# Variants of a nanobody against Rbr7

The target is Rbr7, a putative bacterial rubrerythrin.

Target sequence: MDKSNTLTILKNAFLIERKGKSLYEKAMDHATDDSVKAFFKDLADDEQEHMNILEKQFKAYMKNGKFMAGGFENDGGAVTPPDILDDTLKNRINAAGFEATAITAAIGFEDKAVKMYAQRAREATDPEEKKMYKQLSAWEKTHLKKLMALEASLIESVWHDNSFWPF

Starting nanobody, numbered sequentially along the chain: EVQLVESGGGVVQPGGSLRLSCAASGFSFERTIMYWYRQAAGIERELIATILYDGITLYVDSVKGRFTISRDNSENTMYLQMNSLRAEDTGLYYCARGEFARLKPAYWGQGTLVTVSS

Predicted complex (target, then binder):
Amino acid sequence: MDKSNTLTILKNAFLIERKGKSLYEKAMDHATDDSVKAFFKDLADDEQEHMNILEKQFKAYMKNGKFMAGGFENDGGAVTPPDILDDTLKNRINAAGFEATAITAAIGFEDKAVKMYAQRAREATDPEEKKMYKQLSAWEKTHLKKLMALEASLIESVWHDNSFWPF
Amino acid sequence: EVQLVESGGGVVQPGGSLRLSCAASGFSFERTIMYWYRQAAGIERELIATILYDGITLYVDSVKGRFTISRDNSENTMYLQMNSLRAEDTGLYYCARGEFARLKPAYWGQGTLVTVSS
């Protein structure tokens, strides 16, 4: 296995996660409602945890030439299925504001991340490397599903509002 | 590069039917909200229907019950089945890639012309 290629892939993944964290931090800063701020903060904190996982494996690979076992929880637990919490949250999001635009942008980001990690998992030969990328892909998929459900619910809630759809 | 290409427009008599298609490429179609707009001569484009990722469809009152929007994610194609066509349905029909609420879509097709005349 080309050590340089593996380290380059880890660095690129870390940089992608840092950009995703920045998107969520911007959305959090623009939000005025505390519940909406908390929603984006939870997503930003998850992106930071992904960065921590990638950094630990980068250091382990530099030292030992292989990935560490463990050190990753299979916990998309900061993101739950879109039900009671999402219904409450949609009433607090300004559908004409920056938060709604950020949700659309985040769907694009999360879709790319899910696909990138799934591809990396297929290409990896180290079992622990493969496991890490599979778990990161699954974690990002929980973000994607929640964001998509929220966006759909917001559109339904404003569909018949002529002041929202002025044309 | 995002591309949207409408087809299926034509000339039809009142009461007739047409099926429009929108072929999409350059983005994850299955994760994108899609819209149909129409534009009569001298009038602004008007939103007429949308289809969400979960298959929910929404229509304006003027087309409800006559038009049916659908999507085929395996073919990256959206459809508009138009039945019981009226003279006031004449216009240029556009598909558009969804942006949230109050944001005008940034990506449009070139349009396909529907003419309803006796």

All structures and outcomes here are computed predictions, untested by experiment.

## Ile33→Tyr

Should Ile33→Tyr be made in the binder's CDR1, recognition of the target is predicted to deteriorate. Neither the starting design nor this variant can be placed reliably on the target, so contacts cannot explain why the larger, aromatic side chain fares worse. The starting design remains the current lead.

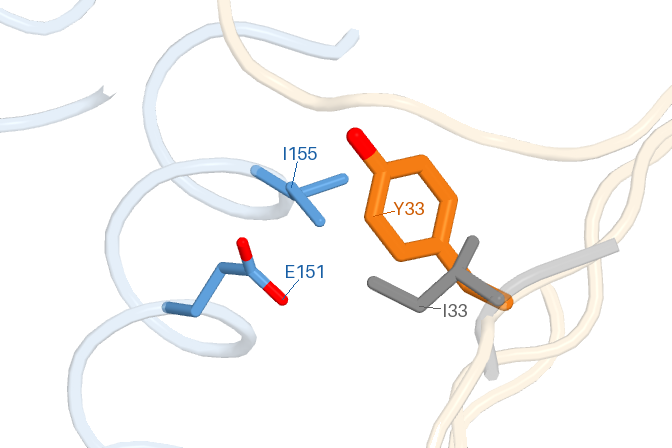
Ile33→Tyr near target Glu151 and Ile155, with the old side chain in gray, the new one in orange and target residues in blue. Here and below, any dashes link polar atoms that lie close in one sampled model; the text follows the consensus of the predictions, so the two can differ.

## Leu52→Phe + Ala101→Gly

Once Leu52→Phe + Ala101→Gly is introduced, binding is expected to decrease relative to the current lead. The pair enlarges a hydrophobic side chain in CDR2 and frees the backbone in CDR3. With the binder's placement still uncertain, the loss cannot be traced to a contact or to either edit, and neither is kept.

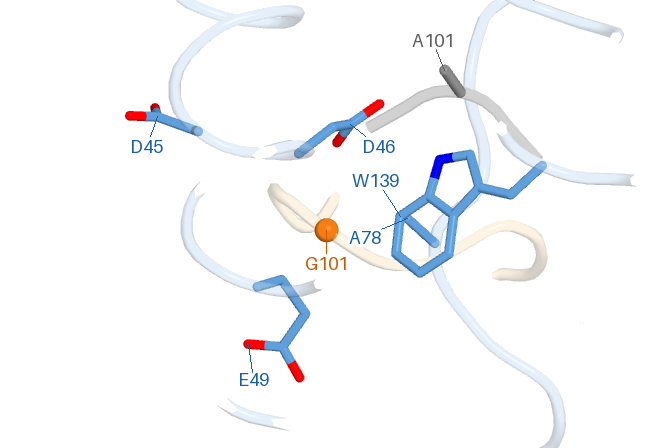
Ala101→Gly, with the old binder laid onto the new pose, beside target Asp45, Asp46, Glu49, Ala78 and Trp139.

## Ile56→Lys + Arg102→Leu

The Ile56→Lys + Arg102→Leu variant is predicted to leave the binder far better able to bind the target. A defined pose now emerges, in which Lys56 of CDR2 lies against target Glu156 and forms a salt bridge with it, a pairing unavailable to isoleucine. Leu102 of CDR3 makes no consistent contact. The salt bridge is a plausible source of the gain, but removing the arginine may also matter, and the two effects are not separated. Both edits are carried forward.

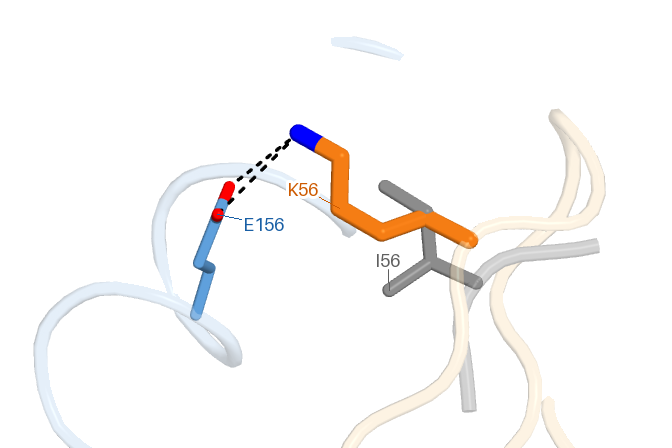
Ile56→Lys beside target Glu156.

## Tyr35→Leu

Per the model, binding after Tyr35→Leu moves sharply downward relative to the current lead. Tyr35 of CDR1 rests against target Trp165, whereas the leucine variant has no dependable pose. Leucine probably lacks the reach and flat surface needed to meet the tryptophan ring, and the tyrosine stays.

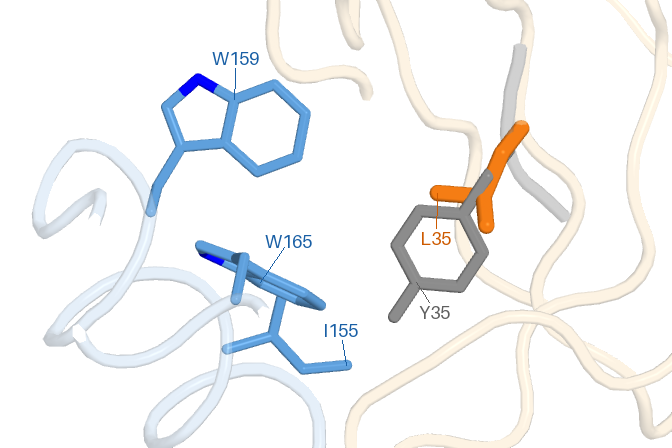
Tyr35→Leu with target Ile155, Trp159 and Trp165.

## Ser28→Arg

Should Ser28→Arg be made, predicted recognition deteriorates severely. Ser28 of CDR1 hydrogen-bonds to target Asp111 and Lys115, and with arginine there the binder can no longer be placed reliably. A small hydroxyl can serve both charged neighbours, while a long cation may crowd the site and repel the lysine. The edit is discarded.

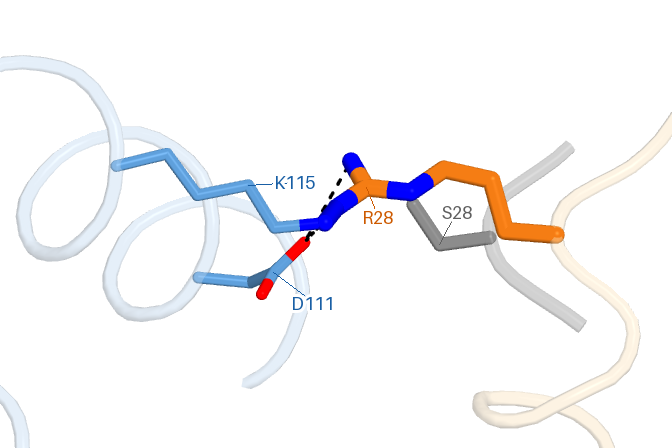
Ser28→Arg with target Asp111 and Lys115.

## Leu58→Phe + Phe100→Leu

With Leu58→Phe + Phe100→Leu in place, binding is expected to decrease relative to the current lead. In CDR2, Phe58 retains the leucine's contacts with target Glu156 and Trp159. In CDR3, Phe100 sits among target Ala95, Ala100, Leu154, Ile155 and Phe164, but Leu100 only grazes target Thr104. Leaving that hydrophobic patch is the most visible change, although this pair alone cannot show which edit is responsible. Neither is retained.

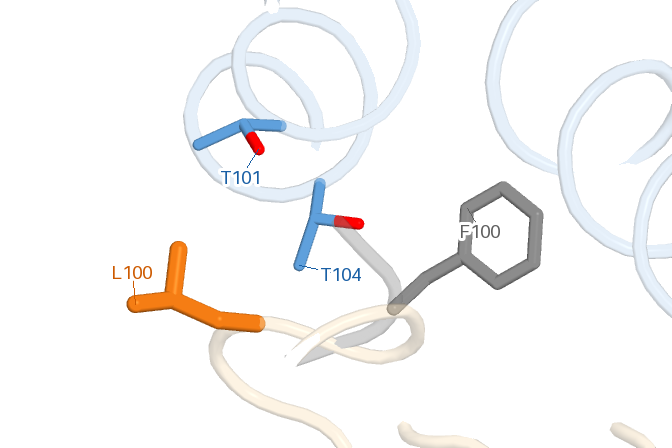
Phe100→Leu, with the old binder laid onto the new pose, near target Thr101 and Thr104.

## Tyr53→Phe

The Tyr53→Phe variant is predicted to leave the binder much less able to bind. Tyr53 of CDR2 lies against target Met148 and Glu151 and hydrogen-bonds to the glutamate. Phenylalanine lacks only the hydroxyl, yet the pose becomes uncertain, which suggests that this hydrogen bond helps to position the loop on the target helix. The tyrosine is kept.

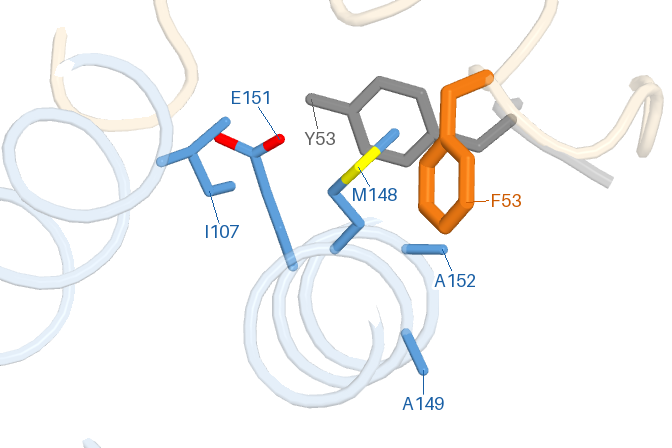
Tyr53→Phe among target Ile107, Met148, Ala149, Glu151 and Ala152.

## Arg31→Ile

Per the model, binding after Arg31→Ile moves upward. Arg31 of CDR1 contacts target Asp111, Leu144 and Met148, forming a salt bridge with the aspartate. Ile31 gives up that bridge and settles against target Ile107, Asp111 and Met148, while elsewhere binder Lys104 loses contact with target Phe167. Apart from the aspartate, the surface facing position 31 is largely nonpolar, so compact hydrophobic packing may be worth more here than a charge pair. The edit joins the current lead.

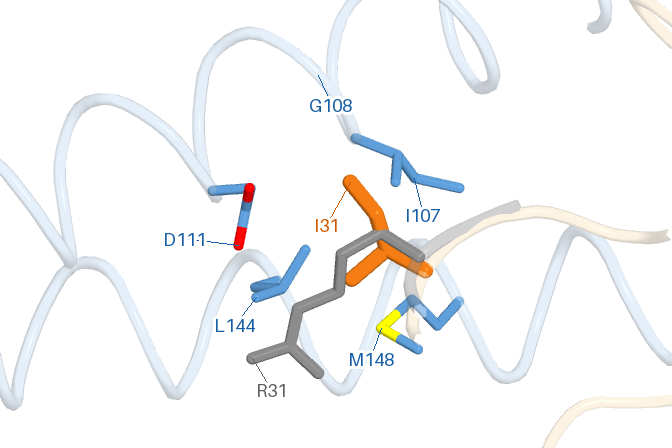
Arg31→Ile among target Ile107, Gly108, Asp111, Leu144 and Met148.

## Phe100→Leu

Should Phe100→Leu be made alone, recognition is predicted to continue essentially unaltered. Phe100 here contacts target Ala100, Leu154, Ile155 and Trp165, and the leucine again only brushes target Thr104. The contacts do not explain why this loss is tolerated. The result points toward Leu58→Phe as the costly member of the earlier pair, though the current lead has since changed at position 31. Phe100 stays.

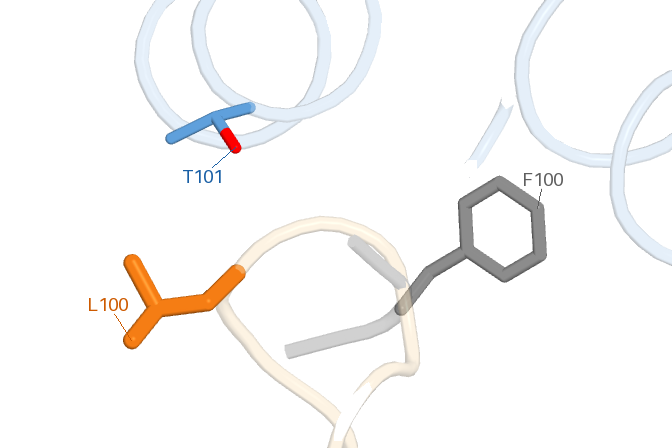
Phe100→Leu near target Thr101, with the old binder superimposed on the new pose.

## Leu58→Lys + Ala101→Tyr

Once Leu58→Lys + Ala101→Tyr is introduced, binding is expected to fall below that of the current lead. Lys58, like the leucine, lies against target Glu156 and Trp159. In CDR3, Ala101 touches target Ala100 and Thr101, whereas Tyr101 touches target Thr101 and Thr104.

Binder Glu99 and Phe100 gain contacts with target Thr104 and Glu151, respectively. However, binder Lys56 no longer packs against target Glu156, and the backbone hydrogen bond between binder Tyr59 and target Trp159 disappears. The CDR3 gains seem not to offset a loosened CDR2, and both edits are dropped without either being singled out.

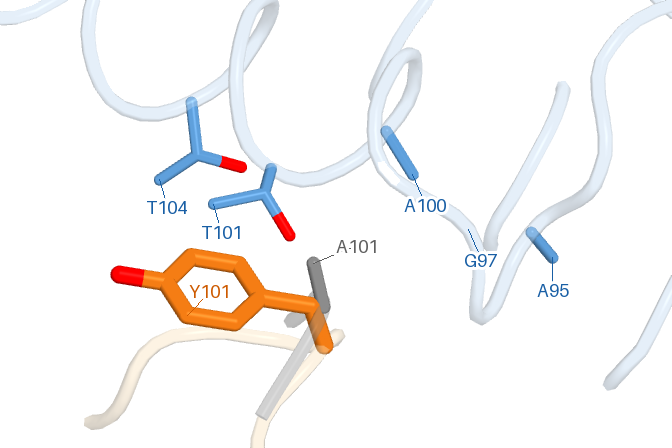
Ala101→Tyr with target Ala95, Gly97, Ala100, Thr101 and Thr104.

## Phe100→Trp

The Phe100→Trp variant is predicted to leave the binder about as able to bind as before. The phenylalanine's hydrophobic packing gives way to glancing contacts with target Ala100 and Thr104, while binder Pro105 comes to rest on target Phe167. Since smaller and larger replacements both prove roughly neutral, position 100 appears tolerant of hydrophobic side chains of differing size. The current lead is unchanged.

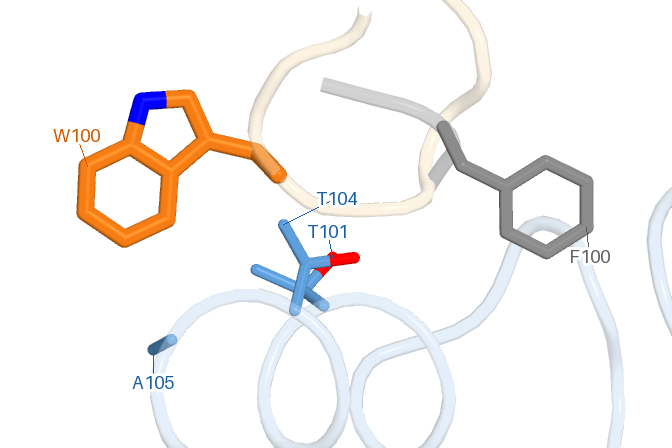
Phe100→Trp, with the old binder laid onto the new pose, near target Thr101, Thr104 and Ala105.

## Lys56→His + Leu58→Val

Per the model, binding after Lys56→His + Leu58→Val moves steeply downward. In the current lead, Lys56 forms a salt bridge with target Glu156, and Leu58 covers that glutamate and target Trp159. The variant has no trustworthy pose. Histidine is shorter than lysine and mostly uncharged, and valine has less reach than leucine, so either could undermine this part of CDR2. Neither is adopted.

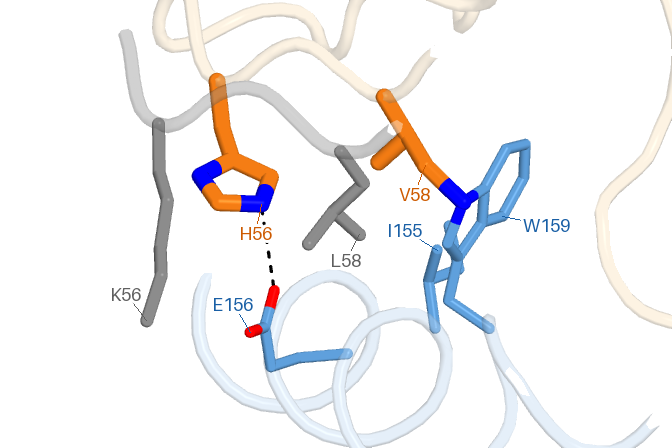
Lys56→His + Leu58→Val with target Ile155, Glu156 and Trp159.

## Gly98→Leu

Should Gly98→Leu be made, recognition is predicted to improve. Gly98, at the base of CDR3, has no persistent contact with the target. Leu98 lightly touches target Trp165, and binder Trp108 in the framework gains a contact with target Phe167. Because the leucine's own contact is so slight, the benefit may be partly indirect, with a less flexible loop better arranged against the target's aromatic C-terminal segment. The edit is carried forward.

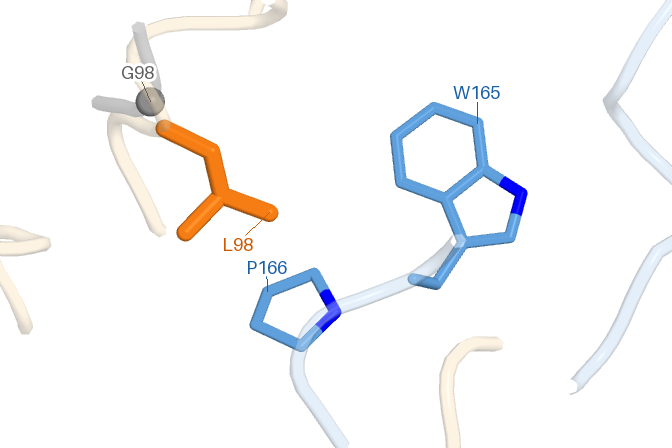
Gly98→Leu beside target Trp165 and Pro166.

## Leu58→Arg

With Leu58→Arg in place, binding is expected to decrease greatly relative to the current lead. Arg58 keeps the contact with target Trp159 and replaces the leucine's packing against target Glu156 with a salt bridge. Binder Ile33 also reaches target Glu151, and binder Tyr53 hydrogen-bonds to the backbone of target Met148.

Against these gains, binder Tyr35 loses target Trp159 and Trp165, and binder Leu47 shifts from target Trp165 to Phe167. The disturbed packing around the tryptophans probably outweighs the new polar contacts, and the leucine stays.

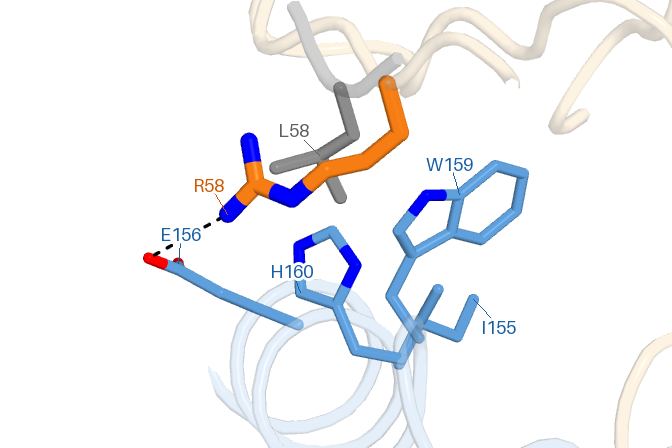
Leu58→Arg with target Ile155, Glu156, Trp159 and His160.

## Leu58→Trp + Leu102→Gln

The Leu58→Trp + Leu102→Gln variant is predicted to leave the binder far less able to bind. In the current lead, Leu58 meets target Glu156 and Trp159, and Leu102 now rests on target Thr101. After the edits, the binder's placement is unresolved. Excess bulk at position 58 is a possible cause, but the more polar residue at 102 cannot be excluded. Both edits are set aside.

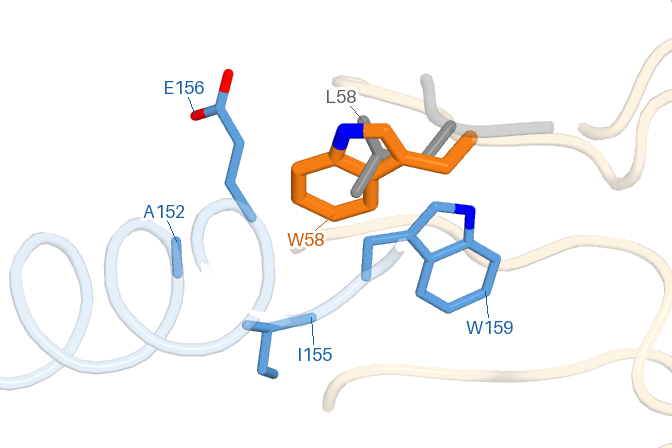
Leu58→Trp with target Ala152, Ile155, Glu156 and Trp159.

## Ile31→Trp

Per the model, binding after Ile31→Trp moves far downward. Ile31 at this stage fits against target Ile107, Asp111, Leu144 and Met148, whereas Trp31 lies toward target Lys141, Leu144 and Met148. Binder Glu30 loses its salt bridge with target Lys115, and binder Tyr35 loses target Trp159.

Some changes look helpful: Glu30 is no longer close to the like charge of target Asp111, and binder Phe100 reaches target Glu151. On balance, however, the large indole seems to displace CDR1, and isoleucine is retained.

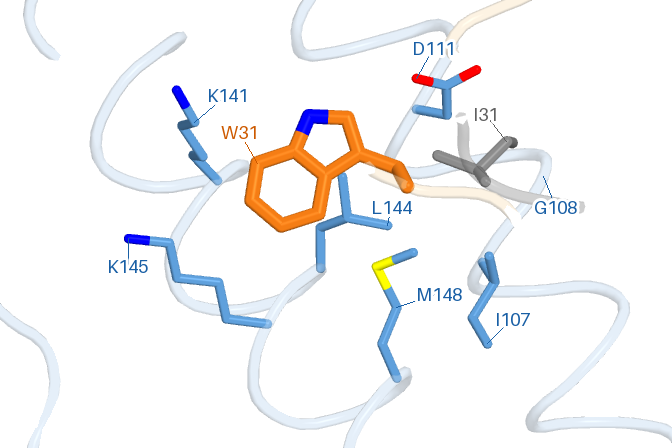
Ile31→Trp among target Ile107, Asp111, Lys141, Leu144, Lys145 and Met148.

## Leu102→Phe

Should Leu102→Phe be made, predicted recognition continues much as before. The leucine's contact with target Thr101 is exchanged for a marginal one with target Thor104. This suggests a peripheral CDR3 position at which either hydrophobic residue serves, and the current lead keeps Leu102.

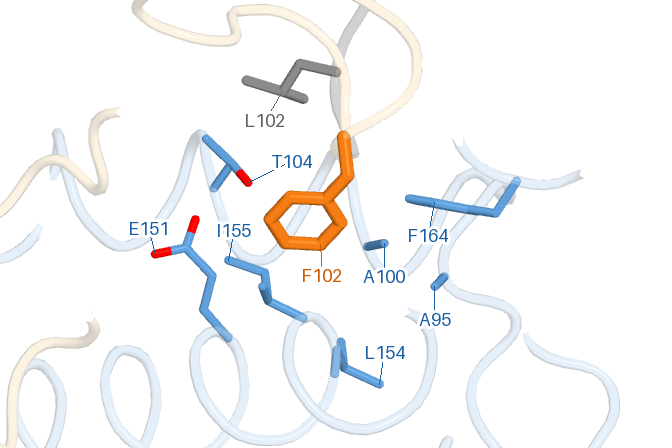
Leu102→Phe, with the old binder superimposed on the new pose, near target Ala95, Ala100, Thr104, Glu151, Leu154, Ile155 and Phe164.

## Leu58→Asp

Once Leu58→Asp is introduced, binding is expected to drop far below that of the current lead. The variant has no reliable pose. Aspartate removes the hydrocarbon surface that meets target Trp159 and would bring a negative charge close to target Glu156. Repulsion may contribute, but arginine also fares badly here, so a preference for a medium-sized nonpolar side chain better fits the variants at this position. The edit is not kept.

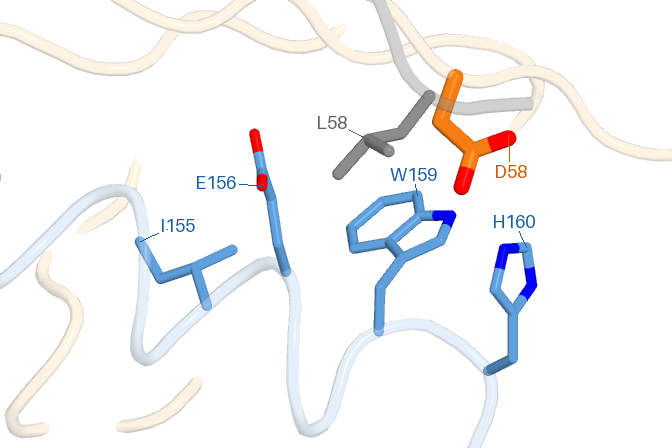
Leu58→Asp with target Ile155, Glu156, Trp159 and His160.

## Arg31→Ile + Ile56→Lys + Gly98→Leu + Arg102→Leu

The best design overall combines these four edits. It is predicted to bind far better than the starting design, although its interface is modelled with only moderate confidence.

Final sequence: EVQLVESGGGVVQPGGSLRLSCAASGFSFEITIMYWYRQAAGIERELIATILYDGKTLYVDSVKGRFTISRDNSENTMYLQMNSLRAEDTGLYYCARLEFALLKPAYWGQGTLVTVSS

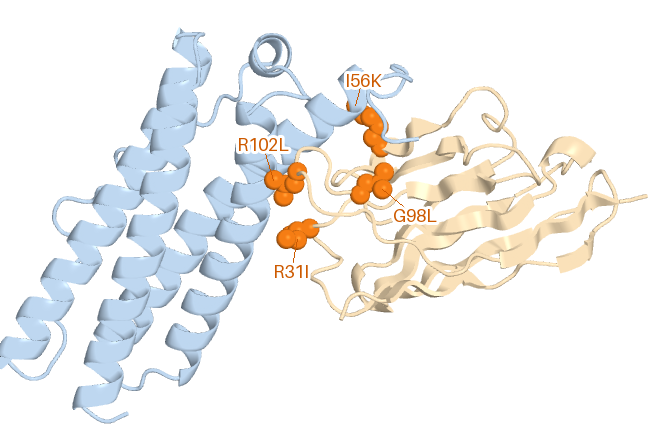
The final complex, with the target in pale blue, the binder in pale orange and the side chains that differ from the start as orange spheres.

## What Rbr7 asks of a binder

Along the target's helices, the predictions favor closely matched polar partners: a small hydroxyl at binder position 28 for target Asp111 and Lys115, and a tyrosine at 53 for target Glu151. They also favor lysine at 56 opposite target Glu156, although its benefit is seen only together with Arg102→Leu. At binder position 31, a compact hydrophobic residue suits the surface around target Ile107 and Met148 better than arginine or tryptophan does.

Against the target's C-terminal Trp159, Trp165 and Phe167, the predictions favor a broad aromatic and aliphatic surface. Binder Tyr35 and Leu58 appear central to it, supported by framework Tyr37, Leu47 and Trp108, and leucine is preferred to glycine at 98. Binder positions 100 and 102 are more permissive, accepting the hydrophobic alternatives tried singly, even though Phe100 makes extensive contacts.

The predictions argue against charge of either sign at 58, arginine at 28, tryptophan at 31, and loss of the ring at 35 or the hydroxyl at 53. An added salt bridge is no guarantee of stronger predicted binding, and the favored designs keep their polar contacts while preserving the packing around the target's tryptophans.